Changing a minibinder against a GreA/GreB family elongation factor

The target is a GreA/GreB family elongation factor from Eubacteriales.

Target sequence: MISTLTKETHEKLISHLVDIEDKKDQLIEEYFPNPSKERSEFKELLSNYLNKINLLIKNVSIVEAAENDFPFVIVGSEVEVQDLENDDAFSFRIVPPFQDTLGSNDVSILSPVGRNLLLKKVNDQVIIKAPAGEFRYQIKSIKLNQLS

Starting binder sequence: MSAEKRRLAIRVWLSVLSYAAEKGVDEEKMRELRERVLALLGESEEEILSRLFEEIDEWYERKRRQ

Folding the sequences together gives this model.
């Protein structure tokens, strides 16, 4: 459980919460316009996401300086993962939908991998399906450097 | 395959999945993209992404016209 945030991060989380609340219906209609299991799962994911951030905001103490570690994956998180079976590690940033340019280390919340990572915690395991096979990774760190 | 090529494949795939999701790519095109990634692992990450994003853009434009 995170117990402290800077005032800046706290204010950015509130703004993020409002922004997602305002845009959730548009996101659902634009990217999952037809009835489907994926649409239902995405709606539930957004609801859980908003609830968990709101709970965090209500239960945190404000401090002048804090580490940028964050207790669970949110949009804007930088996530470091480690392969449990091989000597392989990498980091990526969870991003909202883009209309223009994706960076090479960006993972969209519209993708199955991005959706699966939201709200996961340090030490949680995730399976990433890739052309070379399925790979099991463990989340080693979650940092919130910039919330956008 | 080597650890470096595995990492390249995963990074490229995460980017492709993200872009494909934004464009609403169907299962048939996703299967094609998986095979394309494997075939292109001799190229740089930039070259692979450039080619695959262009393929996704072309697919998207064809579907929009239908």
């Amino acid at each position: 459980m995170i117990s402290t945030l800077t005032k800046e991060t706290h204010e950015k989380l509130i703004s993020h919460l409002v922004d997602i609340e305002d845009k959730k219906d548009q996101l659902i209609e634009e990217y999952f316009p037809n009835p489907s299991k994926e649409r239902s799962e995405f709606k539930e994911l957004l609801s859980n996401y908003l609830n968990k951030i709101n709970l965090l905001i209500k239960n945190v103490s404000i401090v002048e300086a804090a580490e940028n570690d964050f207790p669970f994956v949110i949009v804007g998180s930088e996530v470091e993962v480690q392969d449990l079976e091989n000597d392989d590690a990498f980091s990526f940033r969870i991003v909202p939908p883009f209309q223009d340019t994706l960076g090479s280390n960006d993972v969209s919340i519209l993708s199955p991998v991005g959706r699966n990572l939201l709200l996961k915690k340090v030490n949680d395991q995730v399976i990433i399906k890739a052309p070379a096979g399925e790979f099991r990774y463990q989340i080693k760190s979650i940092k919130l450097n910039q919330l956008s | 395959m080597s650890a470096e090529k595995r990492r390249l494949a995963i990074r490229v795939w995460l980017s492709v999945l993200s872009y494909a999701a934004e464009k609403g790519v169907d299962e048939e095109k996703m299967r094609e993209l998986r095979e394309r990634v494997l075939a292109l692992l001799g190229e740089s990450e930039e070259e692979i992404l450039s080619r695959l994003f262009e393929e996704i853009d072309e697919w998207y434009e064809r579907k929009r016209r239908q």

All structures and outcomes described here are computed predictions, and none has been measured in an experiment.

The first variant makes two changes in the binder's first helix, S15A and A21S. S15 hydrogen-bonds to the backbone of target S104, and A21 rests against target L110 and S111. The pair is predicted to be helpful and is carried forward. A15 only grazes target L102 and S104, while S21 keeps the same neighbors. Alanine favors helices, which may offset the lost hydrogen bond, but neither change can be credited alone.

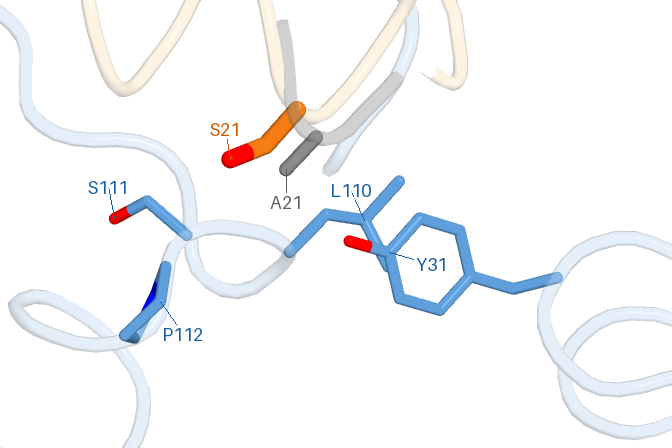
A21S near target L110, S111 and P112, with the old side chain in gray, the new one in orange and target residues in blue. These views use one predicted model apiece and draw its polar contacts as dashes; the text goes by what most predictions agree on, which may be fewer bonds.

L14F enlarges a first-helix residue that sits against the target's hydrophobic F90, V107 and V113. The change is predicted to be very harmful. The ring reaches target F92 and I128 but leaves F90, so it may fit awkwardly in this setting despite its suitable chemistry.

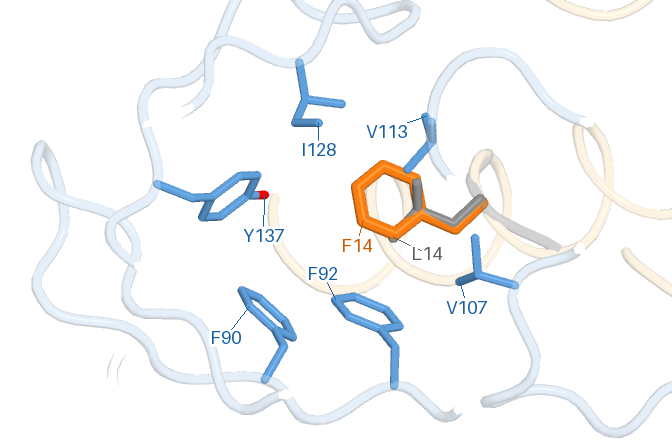
L14F among target F90, F92, V107, V113, I128 and Y137.

Next come R11K and S18D, both in the first helix. R11 brushes target N105, and S18 lies against target S108, hydrogen-bonding to its backbone. Together they are predicted to be very harmful, and no reliable binding arrangement emerges. One possible cause is that aspartate brings charge into a close contact and cannot donate a hydrogen bond as serine does.

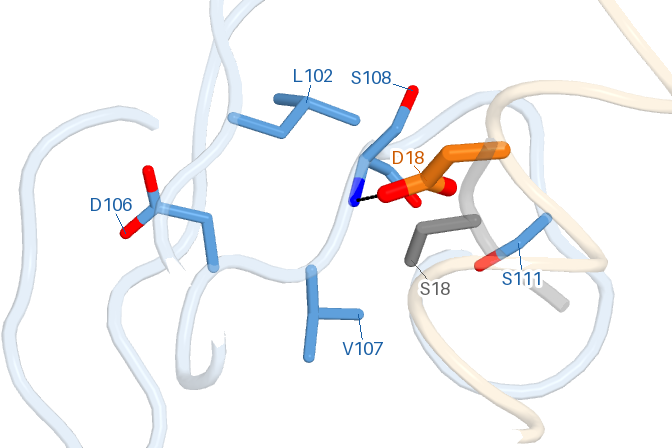
S18D near target D106, V107, S108 and S111.

Another variant combines A15L with V37I and L38V in the second helix. A15 grazes target L102 and S104, V37 touches target P131, and L38 covers target P131 and A132. The prediction is that this set is harmful. L15 packs more fully and I37 retains P131, but V38 loses A132. That loss, or valine's weaker preference for helices, could outweigh the added packing.

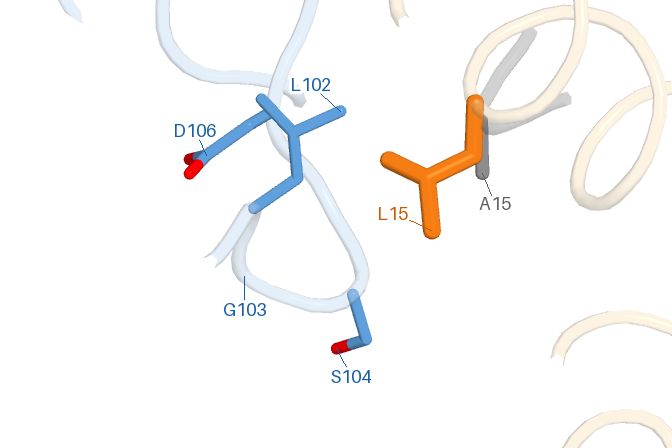
A15L beside target L102, G103, S104 and D106.

S21I, E22R and L38E are tried together. S21 touches target L110 and S111, E22 meets target P97 and hydrogen-bonds to target S108, and L38 covers target P131 and A132. The combination is predicted to be very harmful, leaving the binder's placement uncertain. Added bulk at 21, reversed charge at 22 and a charge against a nonpolar surface at 38 are all plausible causes.

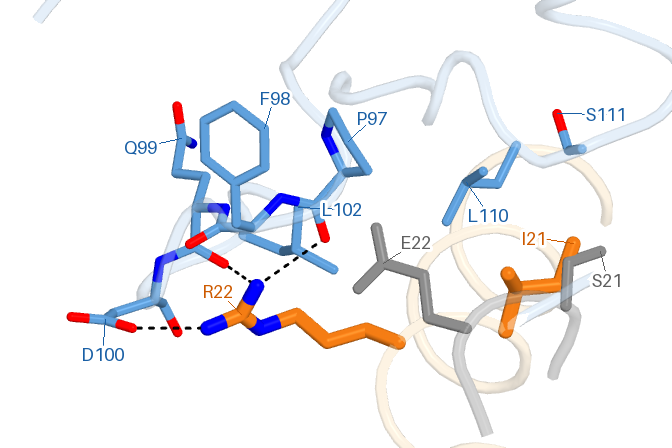
E22R and S21I near target P97, F98, L110 and S111.

E22M and L38F replace the glutamate at target P97 and S108 and the leucine at target P131 and A132. This variant is predicted to be very harmful. F38 keeps both neighbors, whereas M22 loses P97 and the hydrogen bond to S108. The contacts suggest that the site needs a polar group at 22, although the ring at 38 may share the blame.

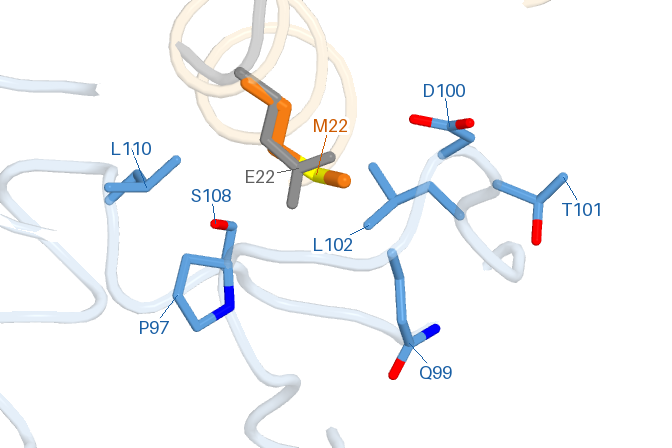
E22M near target P97, S108 and L110.

L14Y alters the contact with target F90, V107 and V113, while Y19K replaces a first-helix ring lying on target L102. Together these are predicted to be very harmful, with no dependable model of the complex. Tyrosine may bury a hydroxyl among hydrophobic groups, and lysine may cover L102 poorly.

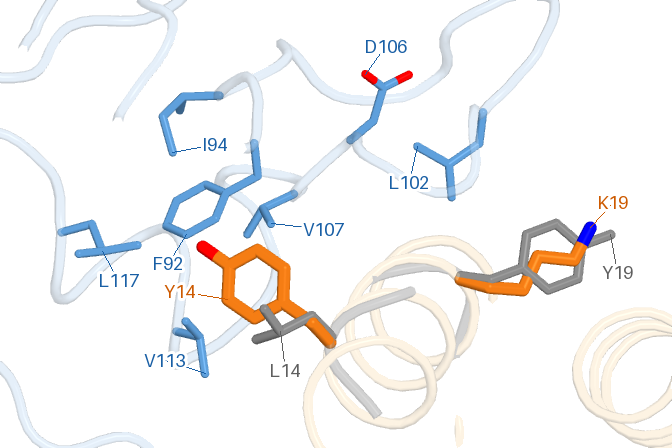
L14Y and Y19K, laid onto the earlier design's pose, near target F92, L102, V107 and V113.

R11K is now paired with its neighbor V12A. R11 brushes target N105, and V12 has no lasting contact with the target. This pair is predicted to be helpful and joins the best design so far. K11 packs against target F90 and hydrogen-bonds to N105, probably using its carbon chain for one and its amino group for the other. A12 still makes no steady contact but may stabilize the helix. The result also points to S18D as the likelier problem in the earlier pairing.

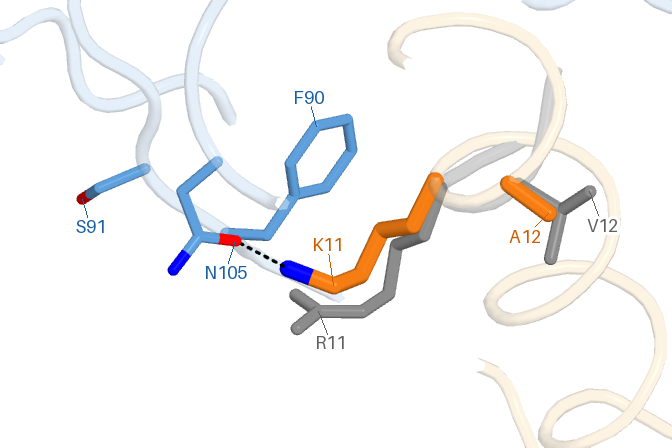
R11K and V12A with target F90, S91 and N105.

A9P changes a first-helix alanine that only skims target P131. It is predicted to be very harmful, and the binder cannot be placed with confidence. Proline lacks a backbone amide hydrogen and probably distorts the helix that carries most of the interface.

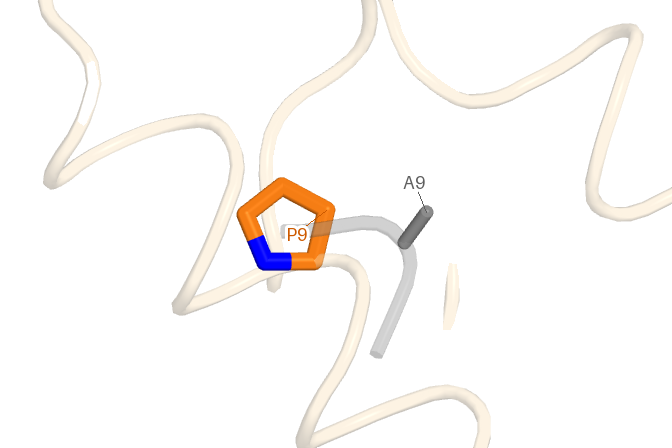
A9P laid onto the earlier design's pose, with no target residue close enough to be drawn.

L14F is tried on the updated design, where L14 touches target F90, F92, V107 and V113. The change is again predicted to be very harmful. F14 keeps all four neighbors and adds target I128, so the contacts alone do not explain the result, though crowding is possible.

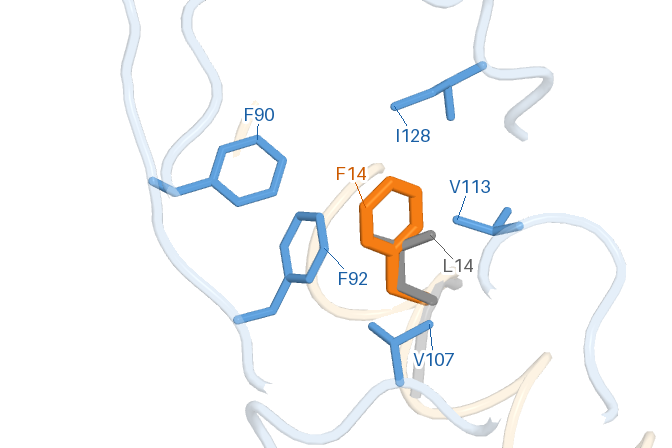
L14F among target F90, F92, V107, V113 and I128.

I10T puts a smaller, polar residue in the first helix where isoleucine meets the target's aromatic F90, F135 and Y137. This is predicted to be helpful and is kept. T10 gives up F135 but packs on F90, I128 and Y137 and hydrogen-bonds to Y137, while binder L14 also reaches target I128. Threonine probably suits this spot because it offers both a methyl for packing and a hydroxyl for the tyrosine.

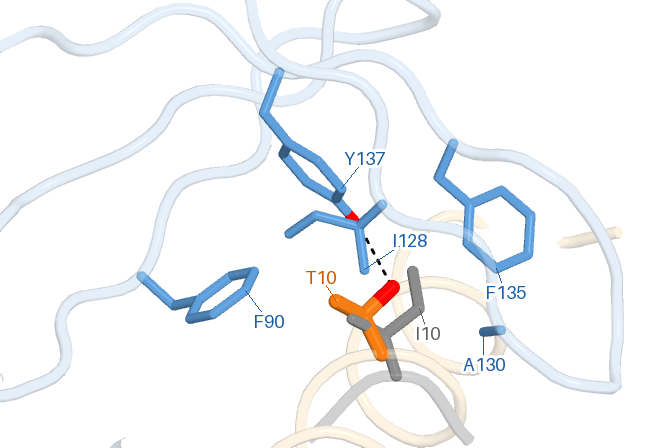
I10T near target F90, I128, F135 and Y137.

The next variant carries A15M, S18A and F53Y. A15 touches target S104, S18 packs on target V107 and S108 and bonds to the S108 backbone, and F53, in the third helix, grazes target L102. These changes are predicted to be very harmful. M15 spreads over target F92 and N105 through V107, A18 merely brushes target S111, and Y53 has no steady partner. Binder R6 also loses a salt bridge to target D83. Losing the serine's hydrogen bond is a likely cost, though methionine's bulk may contribute.

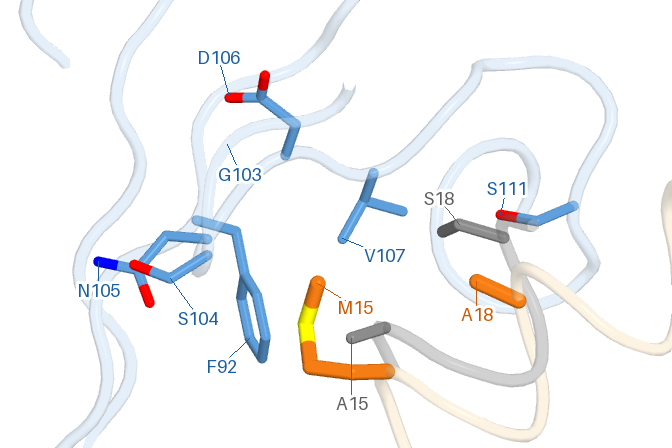
A15M and S18A near target F92, N105, D106, V107 and S111.

L14F is next combined with E27D and R34Y in the second helix. L14 contacts target F90, F92, V107, V113 and I128, E27 has no steady partner, and R34 lies on target P131. The trio is predicted to be helpful and becomes the best design so far. F14 now meets target F92, V113, F135 and Y137, D27 grazes P131, and both Y34 and binder W13 pack on target A132. Binder R6 moves its salt bridge from target D83 to D88. The smaller T10 may have left room for the ring to reach F135 and Y137, but the two accompanying changes could equally explain the gain.

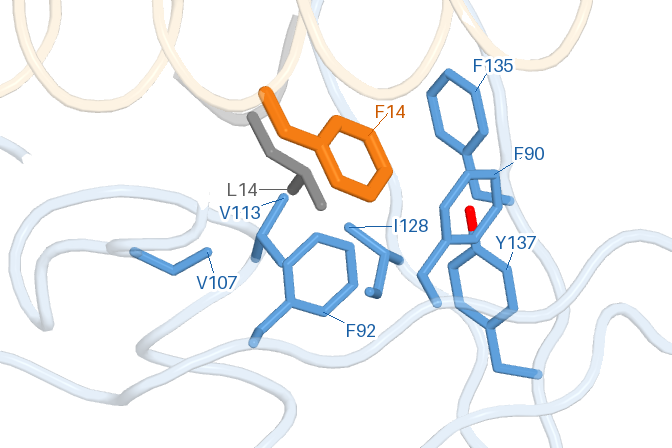
L14F among target F90, F92, V113, F135 and Y137.

E22A, D27S and E45R follow. E22 packs on target P97, F98, S108 and L110, with hydrogen bonds to S108 and the F98 backbone. D27 grazes target P131, and E45, in the third helix, grazes target S104. The set is predicted to be very harmful and yields no trustworthy bound structure. E22A is the likeliest cause, since alanine can supply neither glutamate's reach nor its hydrogen bonds.

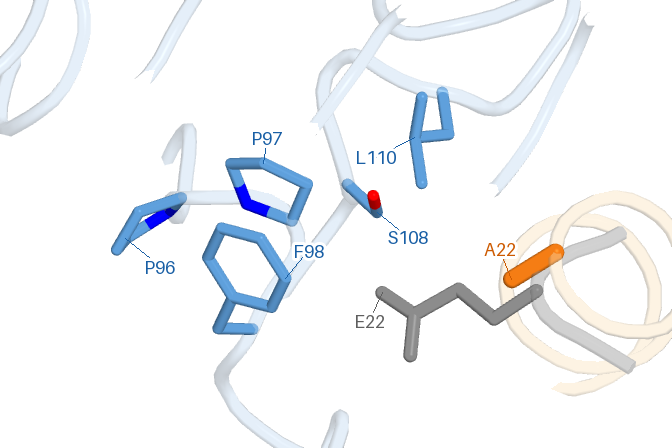
E22A near target P97, F98, S108 and L110.

K11R, L17I and S18N all fall in the first helix. K11 contacts target F90 and N105, L17 rests on target P112, and S18 bonds to the target S108 backbone. This variant is predicted to be very harmful, with no clear binding position. Asparagine may be too large for the serine's place, although the return to arginine and isoleucine's different branching could also matter.

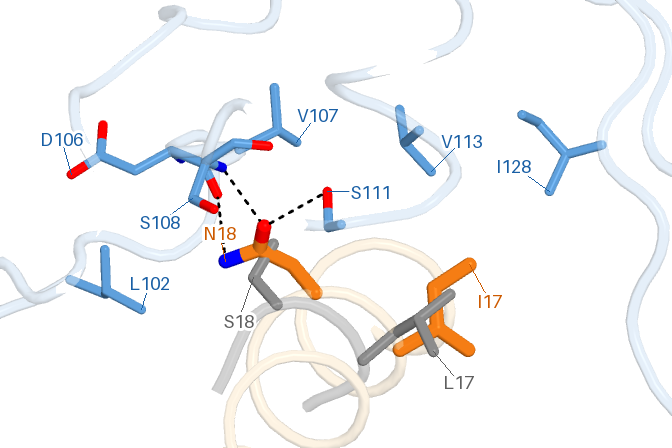
S18N and L17I near target V107, S108, S111 and V113.

M30A shortens a second-helix residue that lies against target P131. On its own it is predicted to be very harmful. A30 has no steady target contact, binder W13 loses target A132, and binder R6 switches from target D88 back to D83. Methionine's long nonpolar chain probably helps seat the binder on the proline's loop.

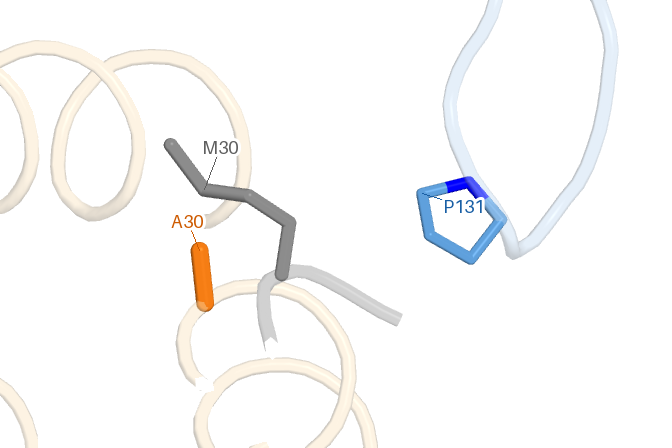
M30A beside target P131.

Another variant pairs M30A, at target P131, with G42D, at a binder loop glycine that has no steady target contact. This too is predicted to be very harmful. Neither new residue holds on to the target, the same W13 and R6 contacts disappear, and the binder shifts position. Aspartate apparently does not make up for the missing methionine.

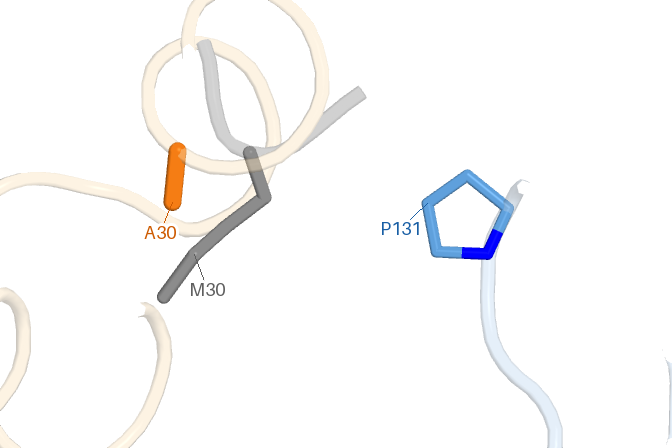
M30A next to target P131 in the variant that also carries G42D.

The best design overall carries I10T, R11K, V12A, L14F, S15A, A21S, E27D and R34Y. It is predicted to be a large improvement on the start, and its interface is modelled with confidence.

Final binder sequence: MSAEKRRLATKAWFAVLSYASEKGVDDEKMRELYERVLALLGESEEEILSRLFEEIDEWYERKRRQ

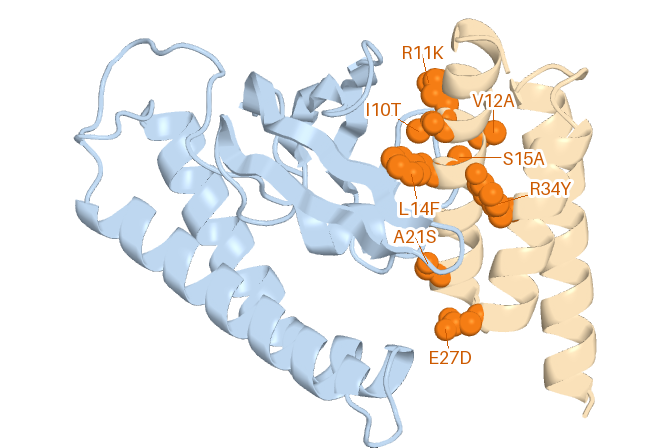
The final complex, with the target in pale blue, the binder in pale orange and side chains that differ from the start as orange spheres.

The predictions favor a binder whose first helix covers the target's hydrophobic patch of F90, F92, V113, F135 and Y137. They favor a small threonine at binder position 10 and a nonpolar residue at 14, where phenylalanine is favored only in the company of T10, D27 and Y34. Binder W13, L17 and Y19 extend the packing to target A132, P112 and L102, and the second helix contributes a long nonpolar M30 against target P131.

Around this packing, the predictions favor specific polar partners: binder R6 and R7 for target D88, K11 for target N105, S18 for the target S108 backbone, and E22 for target F98 and S108. Every variant replacing S18 or E22 fares much worse, although each includes other changes. The predictions also argue against proline within the first helix and trimming M30 and, less directly, against bulk at 15 and tyrosine at 14.